# Refining a helical minibinder against a PadR-family regulator

The target is a PadR-family DNA-binding transcriptional regulator from Bacillales, and the sequence shown may be just one domain of it. The binding site is a mostly helical surface, with nonpolar side chains bordered by polar and charged ones.

Target sequence: MIPISHEVYRMDRELMKGSIDILLLSEIITQDKYGFEIMESLKKKSADTYYMSEGTLYTALKRNELKGLVVSYWTKVKGSGRRKYYHITDAGCTQLIKQLAEWQKLNSIIRRCSALNEKSSC

The starting binder has 63 residues and meets the site with two helices.

Starting binder: MSEINQLIIFAIIFYSDAEELHKNADGGGKHSKKRSKLRKAIIEIASDFFKSLMAFAKKEKNQ

Here is the predicted structure of the unmutated complex.
């Protein structure tokens, strides 16, 4: 007797714990970006259904930088301002691949739960 | 249920990133090889995961 709902809920929670950090690595690997550029990219790619707050963004960027998964550098913009860009490191690429492999493991759980849900509707 | 919808949104973003990376990966050398390997992994995993999530969400609606 297996609590299928429990496995699905546990999978969702585990995925969400690391998803923000992974999402940022995915965005930065396509092109070096600064903070607001990342927020706009996520909004656009999600068809305006996902908005990452500034607090969440910069906390996760700092976390990734402290882990050595990204590095930051300043770029001079016109006028007197500067923008802080983020670049994914080799360690960041490795971590992204590792976390995507974890997603693959969860995929088999999702498929099993979908099949059982069909049968349990009796 | 909002957690499943958020996973679907993240999978869509990952898939879009993989497509963007593929279009932008025309550089040479070892950096290009590393990006090509990552692109393959992202596309395969995100596509599989997205299909599974959409199938699961569709069955939840039909119940």
């Amino acid at each position: 007797m297996i609590p299928i709902s429990h496995e699905v809920y546990r999978m969702d929670r585990e995925l969400m714990k690391g998803s923000i950090d992974i999402l940022l690595l995915s965005e930065i690997i396509t092109q070096d970006k600064y903070g607001f550029e990342i927020m706009e990219s996520l909004k656009k790619k999600s068809a305006d259904t996902y908005y990452m707050s500034e607090g969440t963004l910069y906390t996760a960027l700092k976390r990734n930088e402290l882990k050595g998964l990204v590095v930051s550098y300043w770029t001079k913009v016109k006028g007197s301002g500067r923008r802080k860009y983020y670049h994914i490191t080799d360690a960041g690429c490795t971590q992204l691949i590792k976390q995507l492999a974890e997603w693959q493991k969860l995929n088999s759980i999702i498929r099993r739960c979908s099949a059982l849900n069909e049968k349990s509707s009796c | 249920m909002s957690e499943i919808n958020q996973l679907i949104i993240f999978a869509i973003i990952f898939y879009s990133d993989a497509e963007e990376l593929h279009k932008n990966a025309d550089g040479g050398g070892k950096h290009s090889k590393k990006r090509s390997k990552l692109r393959k992994a992202i596309i395969e995993i995100a596509s599989d995961f997205f299909k599974s999530l959409m199938a699961f969400a569709k069955k939840e609606k039909n119940q």

All structures and outcomes here come from computational prediction, not from experiment. Each variant is built on the best design so far, called the reference, and compared with it. Mutations always refer to the binder.

## 1. I9L + F56L

With I9L + F56L, predicted affinity is lower than for the starting design. Binder I9, on the first helix, only grazes target S46, T49 and Y50, while F56, on the second, rests against target I110 and S114. The variant cannot be placed reliably on the target, so its new contacts are unknown. Losing the aromatic ring may matter, but the mutations are not tested separately.

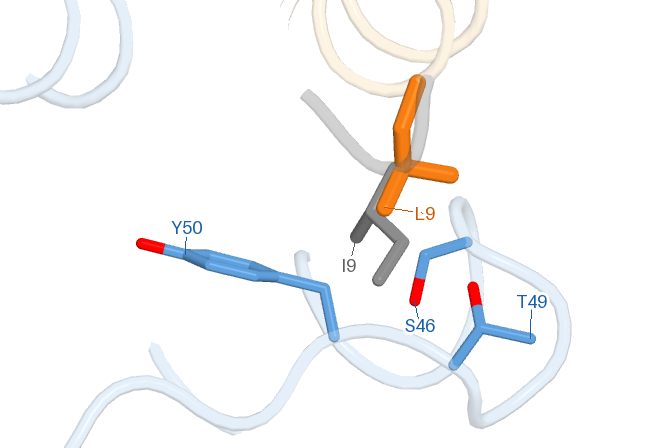
I9L near target S46, T49 and Y50, with the old side chain in gray, the new one in orange and target residues in blue. Each close-up shows one of several predicted models, with close polar atoms joined by dashes; the text goes by what most predictions agree on, which may be fewer bonds.

## 2. L38A + I45F

L38A + I45F is computed to be favorable. Both positions lie on the second helix. Alanine at 38 keeps target C93 and I97 but gives up I29 and L96. Phenylalanine at 45 extends beyond target L100 to W103 and Q104. Binder S32 also gains a hydrogen bond to target D90, and binder R39 gains one to the backbone of target I29. Trimming one side chain while enlarging another may seat the helix better. This variant becomes the reference.

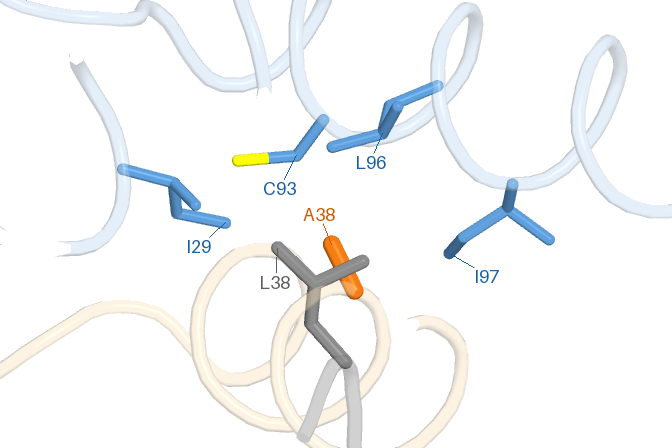
L38A beside target I29, C93, L96 and I97.

## 3. F14W + F49Y

F14W + F49Y leaves predicted affinity about the same. Tryptophan at 14, on the first helix, keeps target I22, L23 and W103 and exchanges S26 for S19. Tyrosine at 49 meets target W103 and N107, just as phenylalanine does. The larger aromatics seem to fit without adding much, and the reference stands.

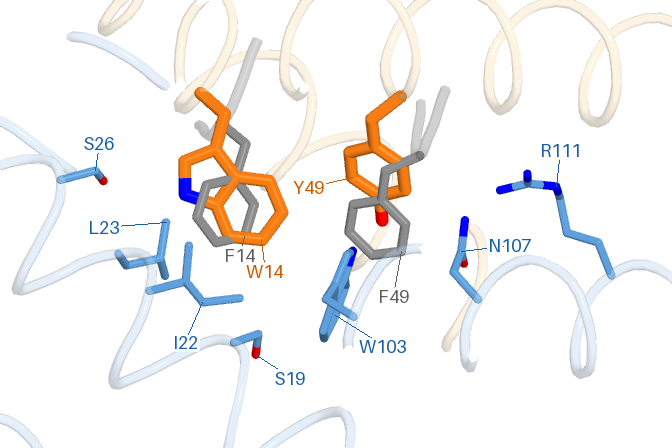
F14W and F49Y among target S19, I22, L23, S26, W103 and N107.

## 4. E20K + S52G

For E20K + S52G, predicted affinity drops, and the variant is set aside. In the reference, binder E20 forms a hydrogen bond with target T30 and a salt bridge with target K45, while binder S52 hydrogen-bonds to target R111. No dependable binding arrangement emerges for the variant. Lysine would put a positive charge beside target K45, and glycine removes a hydroxyl and tends to loosen helices, so either could contribute.

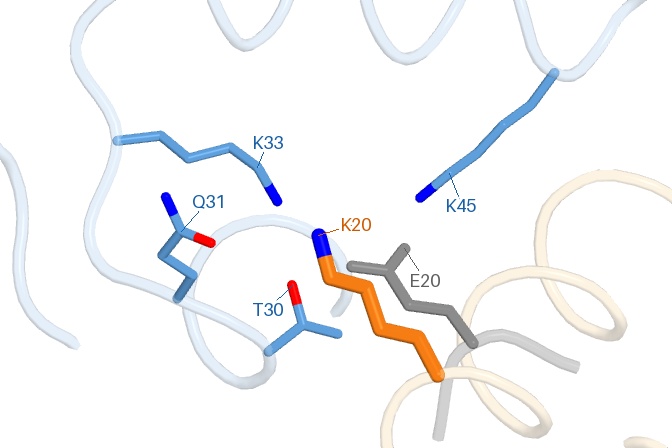
E20K near target T30, Q31, K33 and K45.

## 5. A46G

The single mutation A46G gives higher predicted affinity. Neither alanine nor glycine at this second-helix position touches the target consistently, and elsewhere binder F14 loses contact with target S26. The contacts do not explain the gain, though removing a methyl group might let the binder's helices settle differently. The mutation joins the reference.

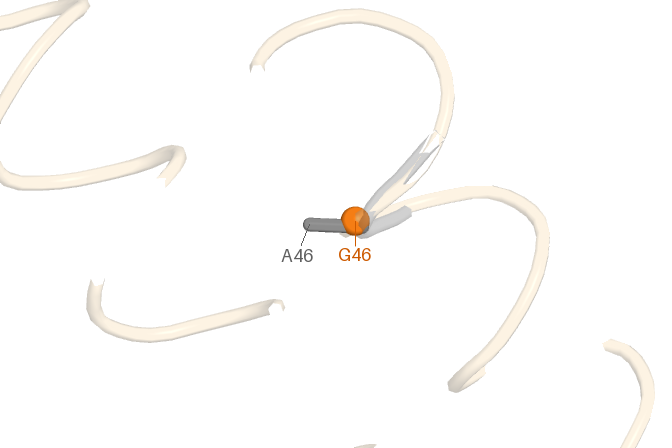
A46G, with no target residue close enough to be drawn.

## 6. I9L + E20K

I9L + E20K is computed to be strongly unfavorable. Binder I9 now lies against target T49 and Y50, and E20 still engages target T30 and K45. The variant's position on the target is too uncertain to read contacts from. Each mutation has appeared in an earlier unfavorable pair, so neither can be singled out, although charge reversal beside target K45 is a plausible cost. The reference is unchanged.

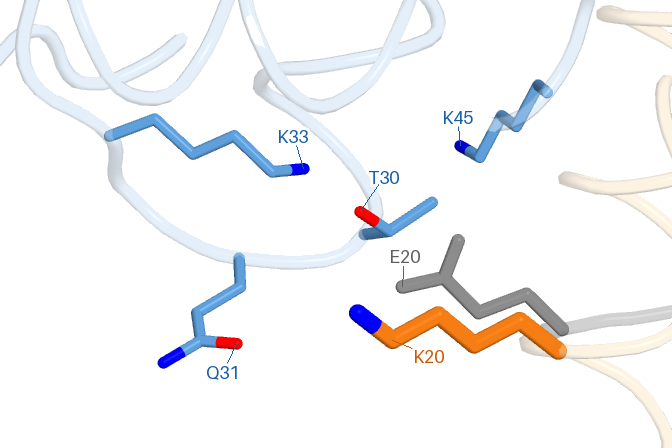
E20K with target T30, Q31, K33 and K45 around it.

## 7. F14I + A38S

With F14I + A38S, predicted affinity is much lower. Binder F14 sits against target I22 and W103, and A38 against target C93 and I97. Again the prediction yields no trustworthy complex. Isoleucine branches close to the backbone and may fill the space at 14 poorly, while serine brings a hydroxyl into a nonpolar patch. Neither mutation is kept.

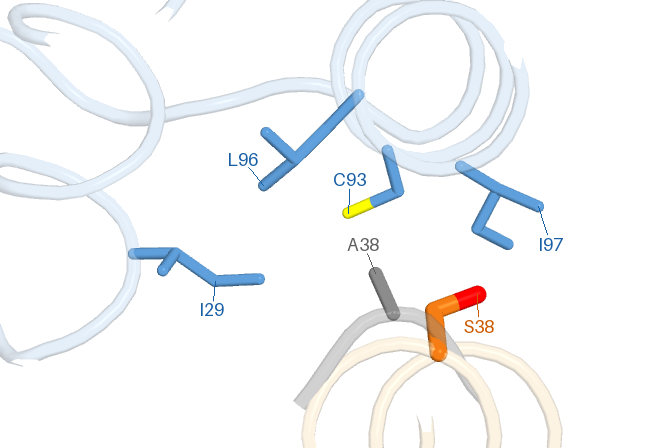
A38S laid onto the reference's pose, near target I29, C93, L96 and I97.

## 8. F14L + I42V

Predicted affinity is essentially unchanged by F14L + I42V. Leucine at 14 keeps target I22 and trades W103 for L23. Valine at 42, on the second helix, keeps target L96 but no longer reaches I29. Position 14 apparently does not require an aromatic ring, though the pair offers no reason to replace the reference.

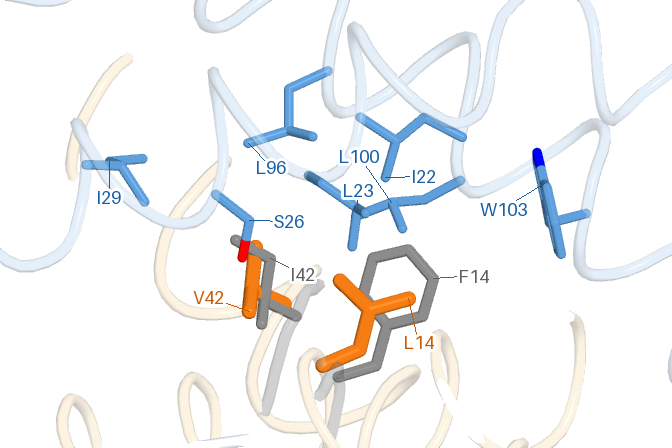
F14L and I42V among target I22, L23, I29, L96 and W103.

## 9. S16A + K34I

S16A + K34I raises predicted affinity. Alanine at 16 touches target K45 as serine does, and it generally suits a helix better. Early in the second helix, lysine at 34 contacts only target D90, whereas isoleucine also covers C93, T94 and I97. Binder R35 shifts its hydrogen bond from the backbone of target I29 to that of I88. Broader packing at 34 is a likely contributor, although it is not isolated. Both mutations are carried forward.

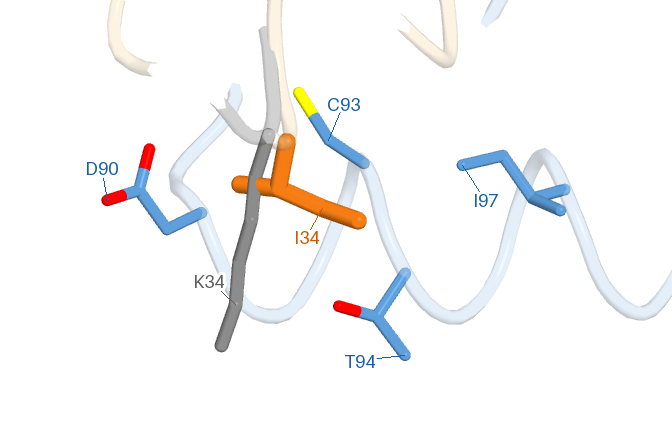
K34I beside target D90, C93, T94 and I97.

## 10. A16E + F45M + K59R

A16E + F45M + K59R is computed to be unfavorable. Glutamate at 16 touches target K45 without forming a salt bridge. Methionine at 45 retains target L100 and Q104 but loses W103. Near the binder's end, arginine at 59 gains a salt bridge to target E118 while giving up contact with N117 and a hydrogen bond to the S114 backbone. The new charge pair may not repay these losses, and the reference stays.

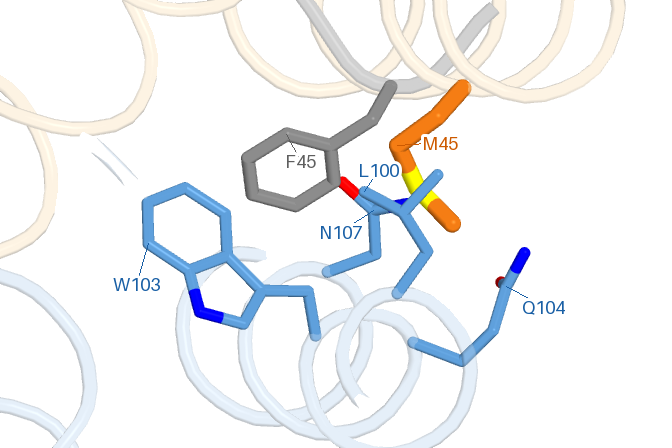
F45M near target L100, W103, Q104 and N107.

## 11. D17F + R39M

Predicted affinity is lower with D17F + R39M. Aspartate at 17, on the first helix, hydrogen-bonds to target S26 and pairs with K45, but it also sits near the negatively charged target E27. Phenylalanine replaces those polar interactions with packing against the same residues. Methionine at 39 still touches target I29 but cannot supply arginine's hydrogen bond to its backbone. Either change could be responsible, and the pair is not adopted.

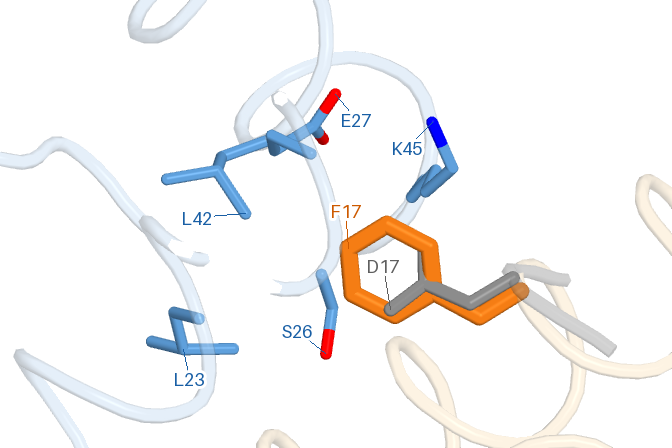
D17F near target L23, S26, E27, L42 and K45.

## 12. D17F + S36K + S52N

D17F + S36K + S52N is computed to be favorable. Phenylalanine at 17 again lies against target S26, E27 and K45, removing the like-charge pairing with E27. Position 36 has no lasting target contact before or after. Asparagine at 52 preserves serine's hydrogen bond to target N107 and adds contact with R111. Binder E3 also gains a salt bridge to target R13.

The contrast with variant 11 suggests that R39M was costly there, that the new companions help here, or both. All three mutations enter the reference.

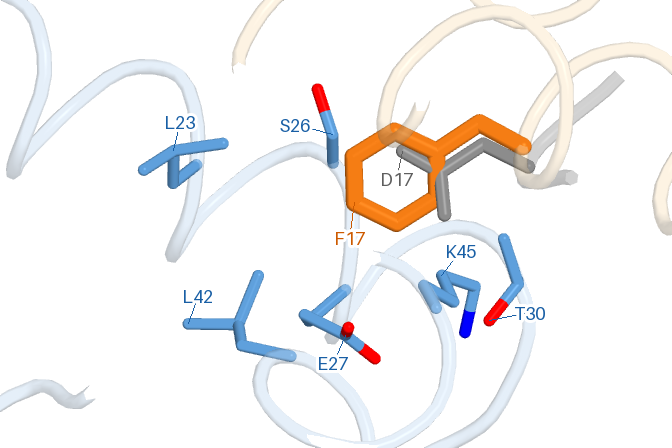
D17F among target L23, S26, E27, T30, L42 and K45.

## 13. E3L + L21N

E3L + L21N lowers predicted affinity. At the start of the first helix, E3 touches target Y9 and forms the salt bridge with R13. Leucine loses both and meets target V8 and D12 instead. Binder L21 rests against target T30, whereas asparagine only brushes I29 and T30. Weaker attachment at both ends of this helix may explain the result. The reference holds.

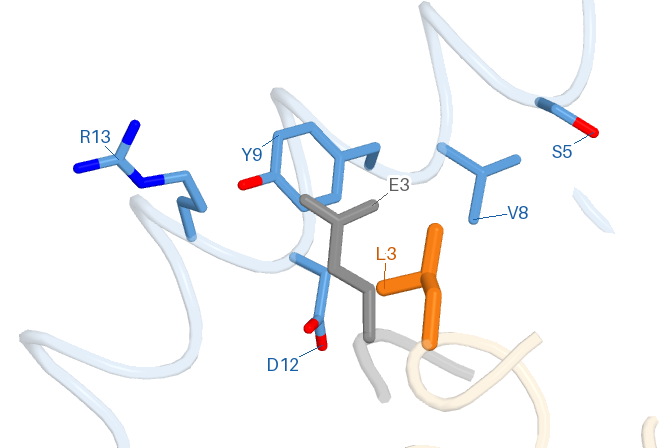
E3L near target S5, V8, Y9, D12 and R13.

## 14. E3L + R39M + A41R

The combination E3L + R39M + A41R is computed to be unfavorable and is dropped. Leucine at 3 touches only target D12, with no salt bridge to R13. Methionine at 39 again forfeits the hydrogen bond to the target I29 backbone. Alanine at 41 scarcely reaches target L100, and arginine only skims I97 and L100. Specific polar interactions seem to be surrendered for little in return.

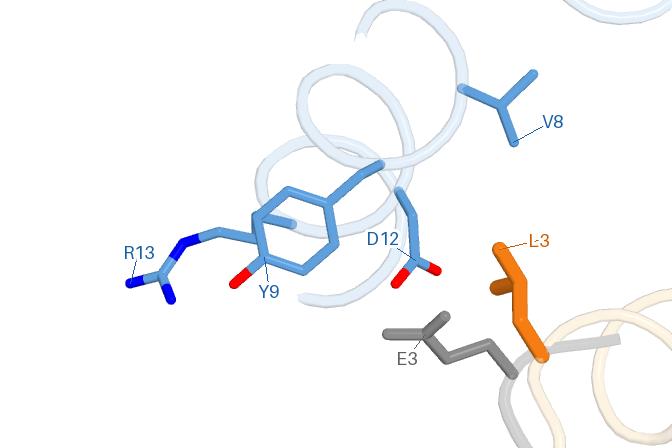
E3L beside target V8, Y9, D12 and R13.

## 15. E3L + F56L

With E3L + F56L, predicted affinity falls. Leucine at 3 once more exchanges target Y9 and R13 for D12. In the reference, the ring of binder F56 spans target S5, V8, I110 and C113, and its backbone hydrogen-bonds to S114. Leucine keeps only I110. The smaller side chain probably underfills this patch, though its effect cannot be separated from that of E3L. The reference remains.

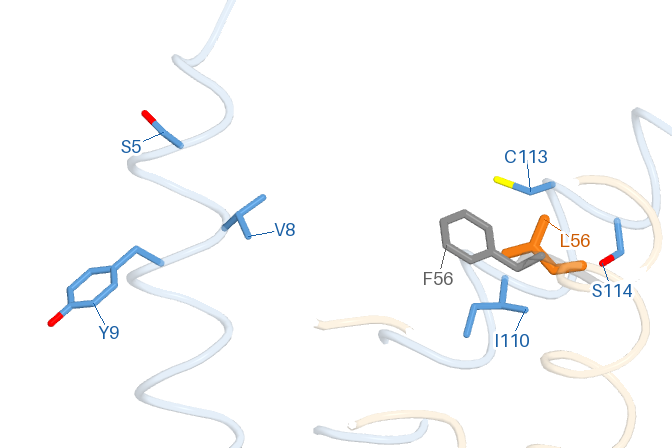
F56L among target S5, V8, Y9, I110, C113 and S114.

## 16. I9S + I42V + F49N

Predicted affinity is lower for I9S + I42V + F49N. Serine at 9 gains a hydrogen bond to target T49 but loses isoleucine's packing against T49 and Y50. Valine at 42 keeps target L96 and loses S26 and L100. Asparagine at 49 makes only glancing contact with target W103 and N107, where phenylalanine sits closely. Since I42V was tolerated in variant 8, the polar replacements are more suspect, although the reference has changed since then. None is kept.

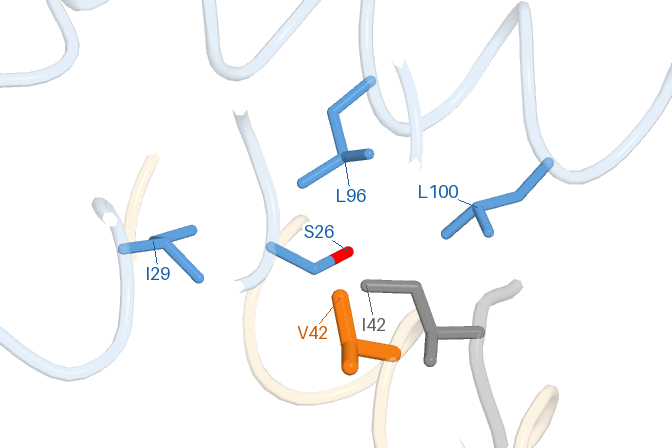
I42V near target S26, I29, L96 and L100.

## 17. I8Q + L21N

I8Q + L21N is computed to be unfavorable. Position 8 makes no consistent target contact with either side chain. Asparagine at 21 again loses leucine's close fit against target T30, and binder F10 and F14 lose some packing too. Asparagine's poor helix-forming tendency may contribute, but an indirect effect of I8Q is also possible. The reference is retained.

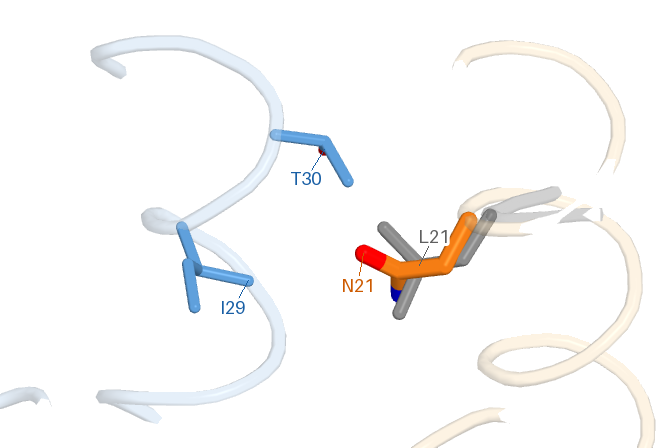
L21N near target I29 and T30.

## The resulting design

The best design is variant 12, which carries S16A + D17F + K34I + S36K + L38A + I45F + A46G + S52N. Its predicted affinity is much higher than that of the start, and its interface is modelled with confidence.

Final binder: MSEINQLIIFAIIFYAFAEELHKNADGGGKHSKIRKKARKAIIEFGSDFFKNLMAFAKKEKNQ

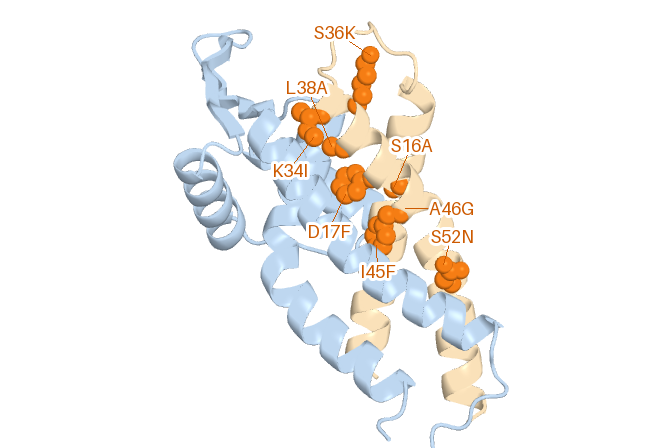
The final complex, with the target in pale blue, the binder in pale orange and side chains that differ from the start as orange spheres.

## What this target wants from a binder

The predictions favor an extended nonpolar face across both helices. On the first, binder F10 covers target M16, I22, L23 and W103, and I13 lies against L23 and Y50, though neither position was varied. Position 14 accepts phenylalanine, tryptophan or leucine, and phenylalanine at 17 can fit beside target S26, E27 and K45. On the second helix, the favored design places isoleucine at 34 and alanine at 38 against target C93 and I97, an aliphatic residue at 42 against L96, and aromatics at 45 and 49 around W103. Binder F56 reaches the patch around target I110. Off the interface, glycine is favored over alanine at 46, for reasons the contacts do not reveal.

Polar residues secure the edges: binder E3 pairs with target R13, E20 with target T30 and K45, R39 with the target I29 backbone, and N52 with target N107.

The predictions argue against reversing the charge at binder position 20, making 3 or 39 nonpolar, shrinking the aromatics at 45 or 56, and putting small polar residues at 9, 21, 38 or 49. These cautions come from combined mutations, so each is an inference and not an isolated effect.